Designing a minibinder for a Mesorhizobium gas vesicle protein

How can one small protein cover oily side chains, pair with exposed backbone and accommodate both acidic and basic neighbours? That is the problem posed by this site on a gas vesicle protein from an unclassified Mesorhizobium.

Target sequence: MDDQSQNEAARSAIEDRTDAFIRSLAEYANGAGLGVGITVLSHGMLVSGITMSNVDFFKQAKDKWSEATPLNGASEVAEDAKKLLLGHADNMMQLMRDFNAKGRDQDPPDFDLPVYLHLQDARIMAPGQPSIKVDYWRCRIDQISGFTLGQITD

Starting binder, 69 residues: SIDKNIQFKGDLKISKKFFKKDGKYFLKLAKKFESGNITQEEYEIFEAKSMIYALFLLHKEQEKEKKKQ

In silico complex, binder last:
């Protein structure tokens, strides 16, 4: 079995398990920075937010981690762990920039399909619980069982 | 309550390169749809892109109305 056949099978499996509209929103967010308000159902919870790029998601996560202070104050071990985490975030951002470049430069089927949807200004809602506001959220597209356009407000 | 209005937030500058490539592919799918020579997966992508382009146009019209005020 050659590499092209394996890539086509992997791409087809993603297409079979994921909603094309959600994948397309992720592509536009990653490739062009387009933000669209959306509410998704995943694992029995509603998550409401505005689509954002994969790179911007990890940039926000890195910025938040860079501001974190260890619970027991600044220790050498905690600072070393923080440096490793920030370096990992940089590596992830570079991989995602490379992924996005392929999506901008190539036609289907020559680029990989997104498997995650990233949301900014998100709100997580579970039955019987107050909503939880988070600056950013990442979820798997194949775990979205429903959606509607627009954010849920109070 | 649920706000059912379509919302765009953030910078809507779509890169010229991305939009040029995406528009060409969308037109290719539209031709396949018109000829009836389209796969189920291609049709789903065509339908998704049609809705996203409509959302983009609605956003641009909303931006024009804001500038008039």
């Amino acid at each position: 079995m050659d590499d092209q056949s394996q890539n086509e099978a992997a791409r087809s499996a993603i297409e079979d398990r994921t909603d094309a509209f959600i994948r397309s929103l992720a592509e536009y967010a990653n490739g062009a920075g387009l933000g669209v308000g959306i509410t998704v159902l995943s694992h029995g919870m509603l998550v409401s937010g505005i689509t954002m790029s994969n790179v911007d998601f990890f940039k926000q996560a890195k910025d938040k981690w860079s501001e974190a202070t260890p619970l027991n104050g600044a220790s050498e071990v905690a600072e070393d762990a923080k440096k490793l985490l920030l370096g990992h975030a940089d590596n992830m951002m570079q991989l995602m920039r490379d992924f996005n470049a392929k999506g901008r430069d190539q036609d289907p089927p020559d680029f990989d399909l997104p498997v995650y949807l990233h949301l900014q200004d998100a709100r997580i809602m579970a039955p019987g619980q107050p909503s939880i506001k988070v600056d950013y959220w990442r979820c798997r597209i194949d775990q979205i069982s429903g959606f509607t356009l627009g954010q849920i407000t109070d | 309550s649920i706000d059912k209005n379509i919302q765009f937030k953030g910078d809507l500058k779509i890169s010229k390169k991305f939009f040029k490539k995406d528009g060409k592919y969308f037109l290719k799918l539209a031709k396949k749809f018109e000829s009836g020579n389209i796969t189920q997966e291609e049709y789903e992508i065509f339908e998704a892109k049609s809705m996203i382009y409509a959302l983009f146009l609605l956003h641009k019209e909303q931006e024009k109305e804001k500038k008039k005020q």

All structures and binding effects here are computed, and none has been tested by experiment. Each step makes one replacement in the reference, the best binder so far, and only improvements are carried forward.

Problem 1. If we introduce M51Y, should we expect the binder to improve?

Solution. No, expect no meaningful change. In the binder's second helix, M51 rests against target F21. Tyrosine keeps that contact and also reaches target L149, without evident benefit.

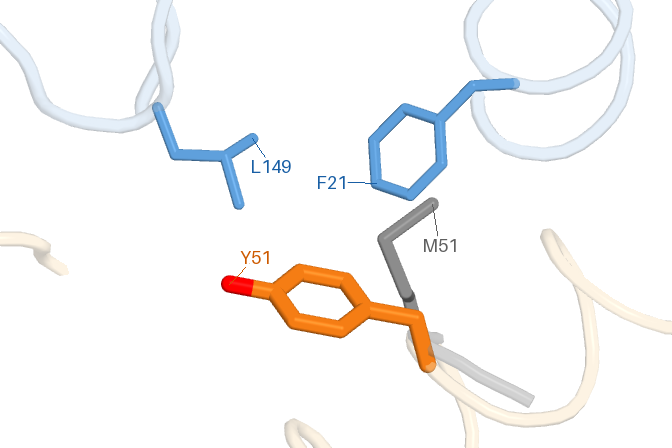
M51Y beside target F21 and L149, with the old side chain gray, the new one orange and target residues blue. Throughout, dashed lines are the polar contacts of just the one model drawn; only those that persist from model to model count as bonds in the text.

Problem 2. Does D22M weaken or strengthen association with the target?

Solution. It is predicted to weaken it greatly. In the binder's first helix, D22 lies against target Y28 and hydrogen-bonds to it. Methionine yields no reliable bound arrangement, so blaming the loss of a polar group is only an inference.

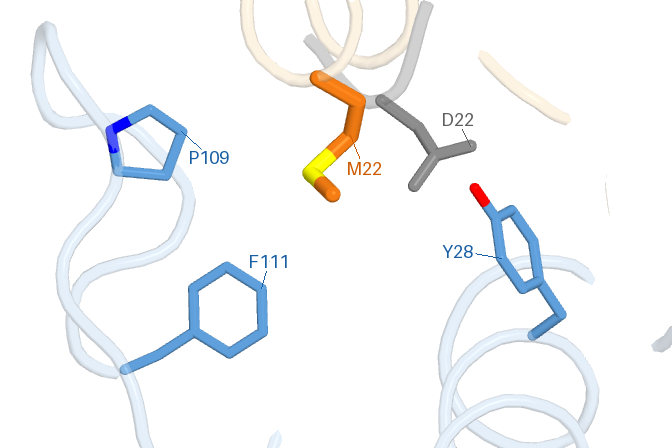
D22M with target Y28, P109 and F111.

Problem 3. Is the S15Q variant going to bind worse?

Solution. No, it is predicted to bind far better and becomes the reference. In the binder's first helix, S15 only grazes target A32, whereas glutamine settles against target A32 and L34. Binder Q7 and K9 gain hydrogen bonds to the target backbone at Q151 and G35, respectively, while binder K21 and D22 lose some contacts. The longer side chain may help seat the neighbouring loop.

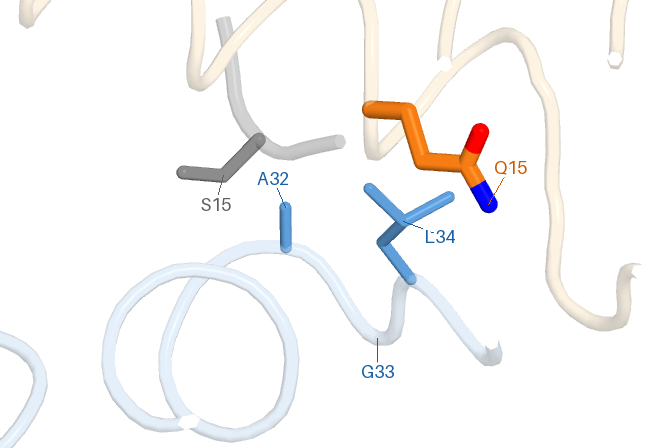
S15Q with target A32, G33 and L34, the old binder overlaid on the new pose.

Problem 4. Would you expect L55F to destabilise the complex?

Solution. Yes, the modelled complex is less stable. From the second helix, binder L55 touches target F21, V36 and L149. Phenylalanine adds target L25, but binder I52 loses target F21 and binder A48 loses target A20. The bulkier ring may displace the helix.

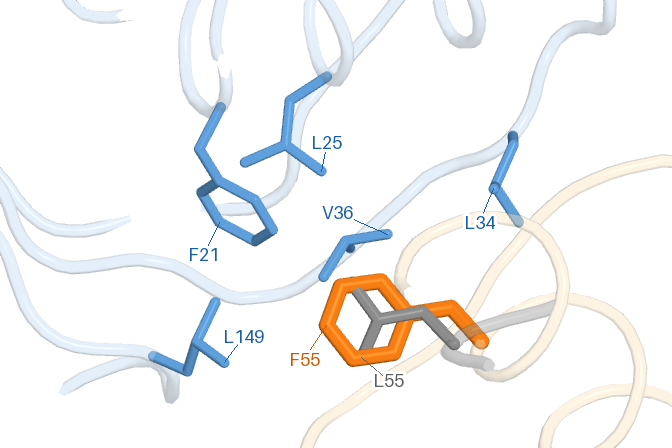
L55F among target F21, L25, V36 and L149.

Problem 5. Is this binder improved by I45Q?

Solution. It appears not; predicted binding hardly changes. Binder I45, in the second helix, has no lasting target contact in this reference, and glutamine merely brushes target R11 and E15.

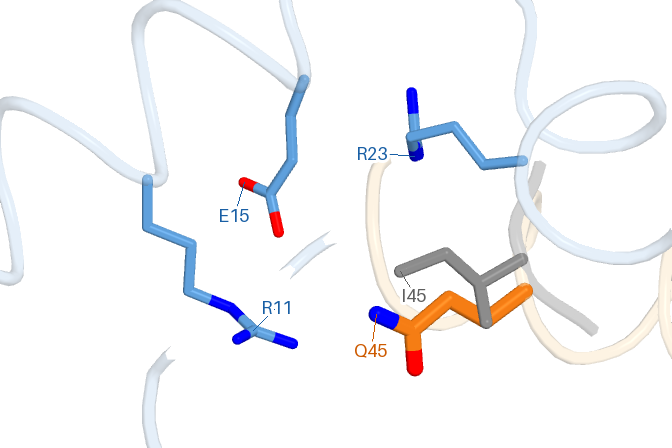
I45Q with target R11, E15 and R23.

Problem 6. Is the I2S variant a weaker or stronger partner?

Solution. Neither, by prediction. Near the binder's N-terminus, I2 leans on target I152. Serine gives that up, while binder K21 gains a salt bridge to target D105. The terminal contact seems dispensable.

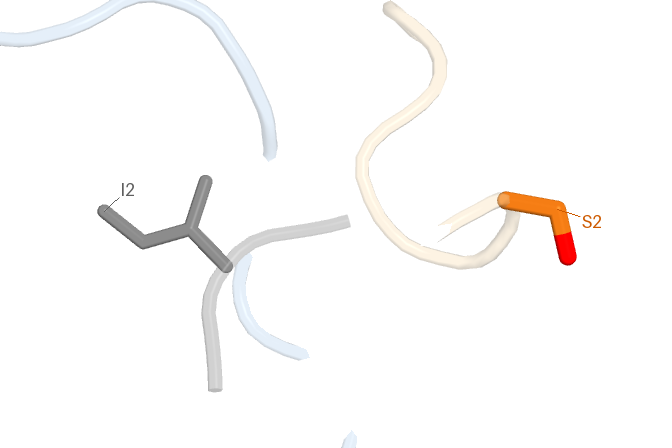
I2S, with the old binder overlaid on the new pose and no target residue near enough to draw.

Problem 7. Should we expect an improvement from E44K?

Solution. No, expect much the same binding. Binder E44, in the second helix, skims target A20. Lysine forms a salt bridge with target D16, but solvation by water may offset the value of that pairing.

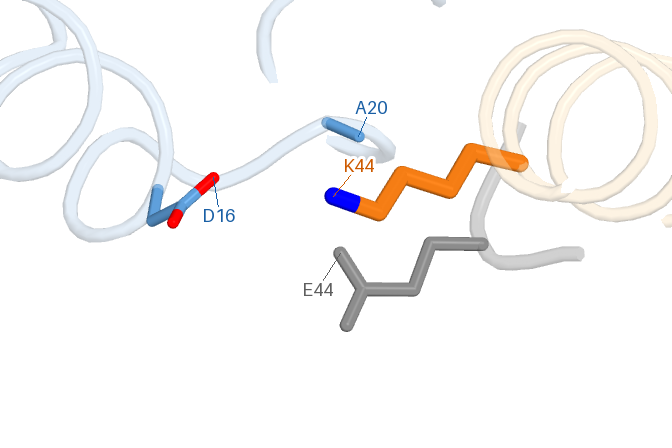
E44K with target D16 and A20.

Problem 8. Does F8L weaken or strengthen the association?

Solution. It is predicted to do neither. In the binder's N-terminal loop, F8 sits against target V36, as does leucine. A smaller hydrophobic group apparently suffices.

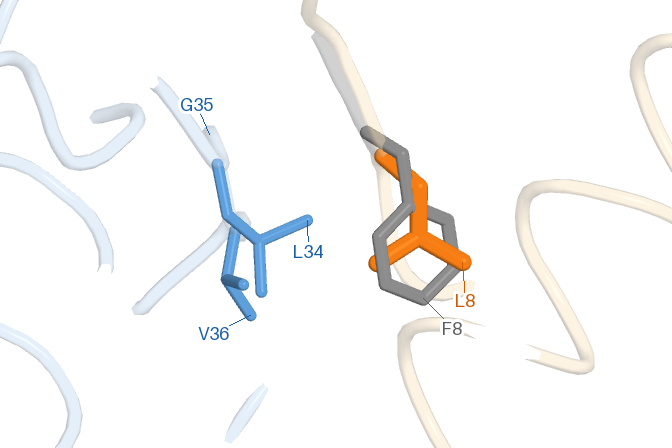
F8L beside target L34, G35 and V36.

Problem 9. Will the F18L variant bind worse?

Solution. No, about equally in the model. Binder F18, in the first helix, covers target Y28, G31, A32 and R104. Leucine trades target R104 for P109 and F111, and binder K49 loses its hydrogen bond to target Y28. Gains and losses may cancel.

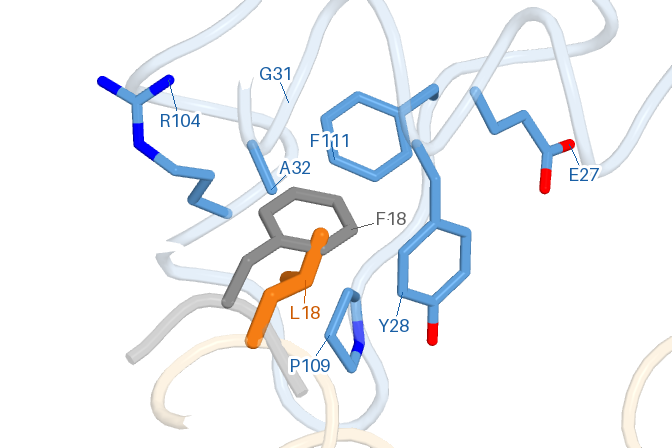
F18L among target Y28, G31, A32, R104, P109 and F111.

Problem 10. Would you expect I6P to destabilise the complex?

Solution. Yes, the predicted destabilisation is large. In the binder's loop, I6 nestles against target L149, whereas proline holds no steady contact. Losing this hydrophobic anchor probably matters, and proline's ring may also distort the adjoining backbone.

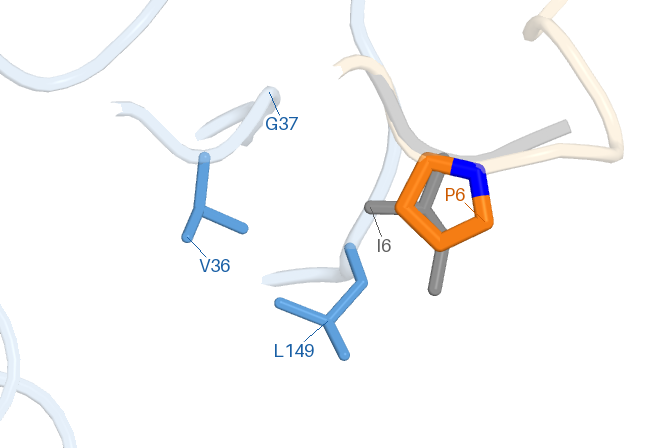
I6P with target V36, G37 and L149.

Problem 11. Is this binder improved by D22K?

Solution. It appears so; predicted binding improves, and this variant, which retains S15Q, becomes the reference. Binder D22 hydrogen-bonds to target Y28 but sits near the target's negatively charged E27. Lysine instead forms salt bridges with target E27 and D107, hydrogen-bonds to the target backbone at G103 and Q106, and lies along target R104. Turning repulsion into attraction plausibly explains the gain.

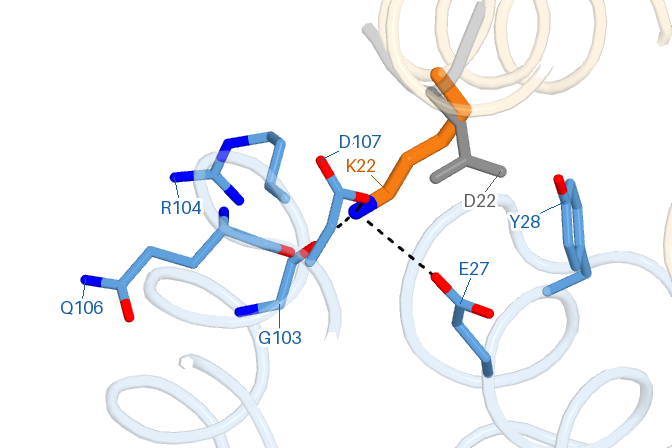
D22K among target E27, Y28, G103, R104, Q106 and D107.

Problem 12. Does H59Y make a weaker or stronger partner?

Solution. Apparently neither, as modelled. Binder H59, in the second helix, scarcely reaches target L34. Tyrosine meets it more fully, and binder Q15 gains a hydrogen bond to the backbone of target G33. The contacts do not explain why no benefit follows.

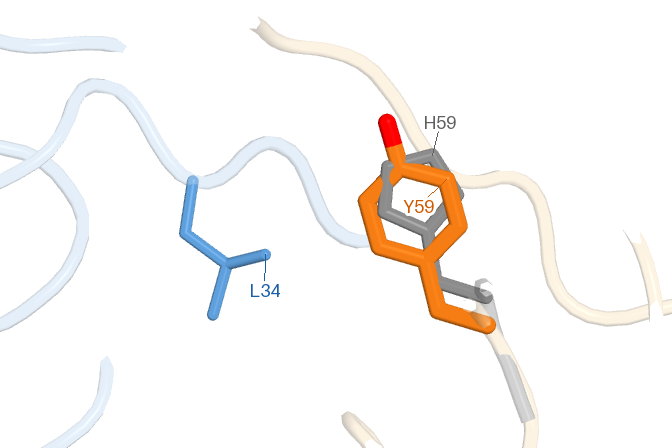
H59Y beside target L34.

Problem 13. If we introduce L55Y, should the binder improve?

Solution. No, expect a decline. Binder L55 spans target F21 and L149, while tyrosine keeps only L149. Since phenylalanine also fares worse, ring size or shape seems a likelier cause than the hydroxyl alone.

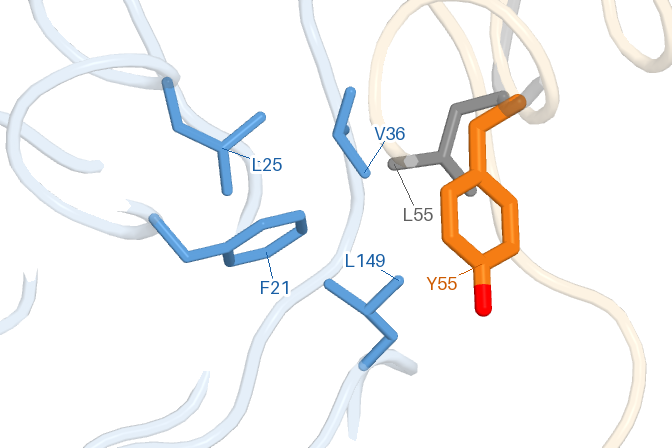
L55Y among target F21, L25, V36 and L149.

Problem 14. Does I14W weaken or strengthen the association?

Solution. Neither effect is predicted. Binder I14, in the first helix, touches target A32. Tryptophan keeps this contact and hydrogen-bonds to the backbone of target G31, suggesting room for bulk but little reward.

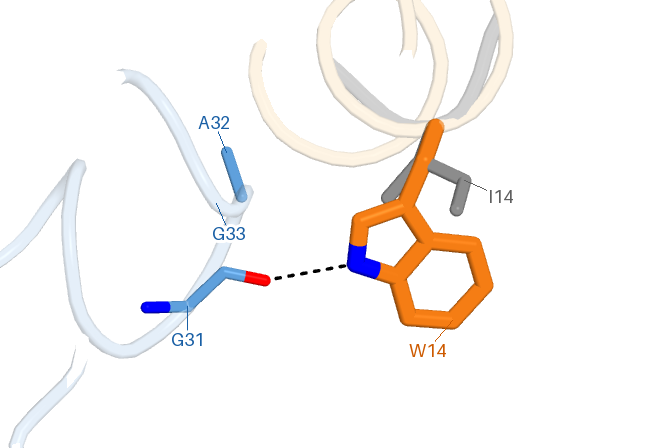
I14W with target G31, A32 and G33.

Problem 15. Is the I52W variant going to bind worse?

Solution. Yes, far worse by prediction. From the second helix, binder I52 fits among target F21, S24, L25 and Y28. Tryptophan retains these, reaches target L149 and hydrogen-bonds to the backbone of target F21. The contacts alone do not explain the decline; the large ring may strain a snug fit.

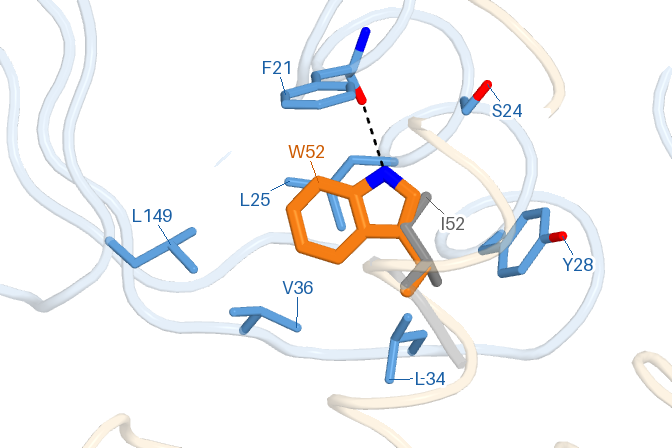
I52W among target F21, S24, L25, Y28 and L149.

Problem 16. Would you expect Q7P to destabilise the complex?

Solution. No, computed stability stays about the same. In the binder's loop, Q7 pairs backbone to backbone with target G37 and touches target I50 and Q151. Proline preserves these interactions, though it drops a hydrogen bond to the backbone of target Q151. New backbone bonds from binder S1 and D3 may compensate.

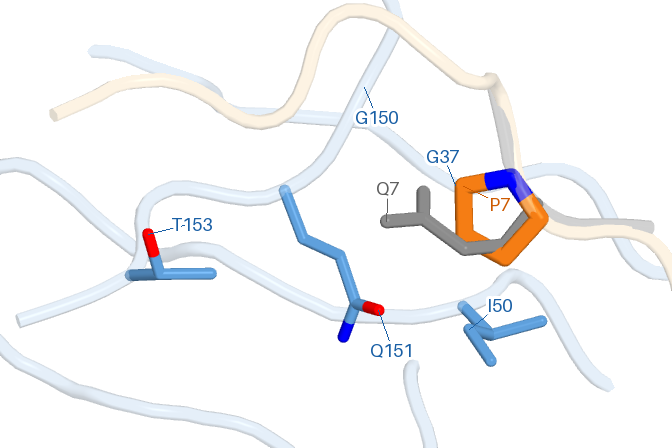
Q7P with target G37, I50, Q151 and T153.

Problem 17. Is this binder improved by K22E?

Solution. It appears not; predicted binding worsens. Binder K22's salt bridges to target E27 and D107 disappear, as do its bonds to the target backbone. Glutamate pairs with target R104 and hydrogen-bonds to target Y28, but returns negative charge beside target E27. This position seems to prefer a positive charge.

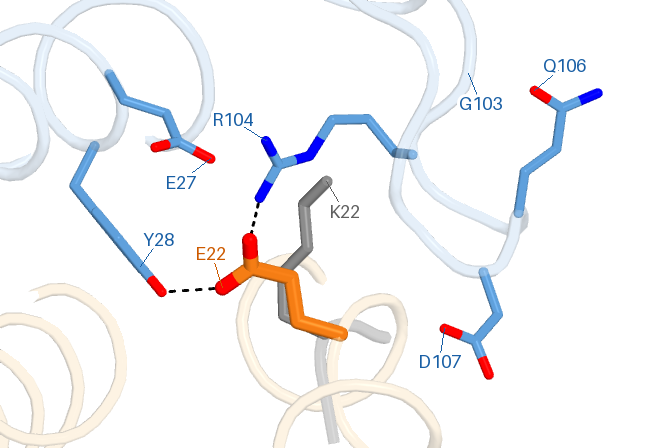
K22E among target E27, Y28, R104 and D107.

The best design carries S15Q and D22K and is predicted to bind far better than the start, with a confidently modelled interface.

Final sequence: SIDKNIQFKGDLKIQKKFFKKKGKYFLKLAKKFESGNITQEEYEIFEAKSMIYALFLLHKEQEKEKKKQ

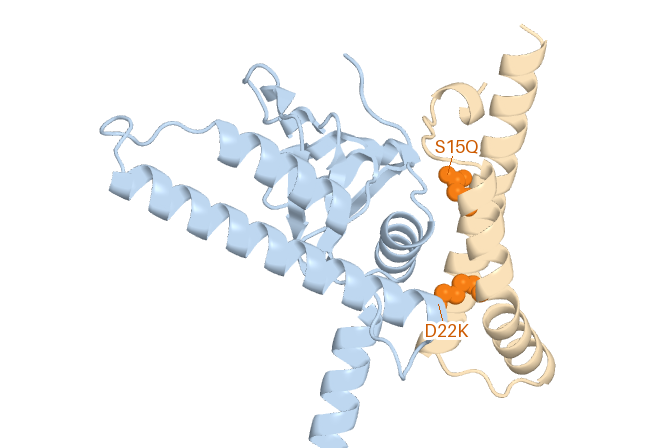
The final complex, with the target pale blue, the binder pale orange and the S15Q and D22K side chains as orange spheres.

For this target, the predictions favor aliphatic side chains against its hydrophobic surface: binder I52 among target F21, L25 and Y28, binder L55 between target F21 and L149, and binder I6 on target L149. They also favor glutamine at binder position 15, reaching target A32 and L34, with the preceding loop paired to the target backbone at G35 and G37. Binder position 22 does best with lysine, whose long, positive side chain reaches target E27 and D107.

In the binder, the predictions argue against tryptophan at 52, aromatic rings at 55, proline at 6, and methionine or an acidic residue at 22. Positions 2, 7, 8, 14, 18, 44, 45, 51 and 59 tolerate the replacements tried, but added contacts there bring no clear predicted gain.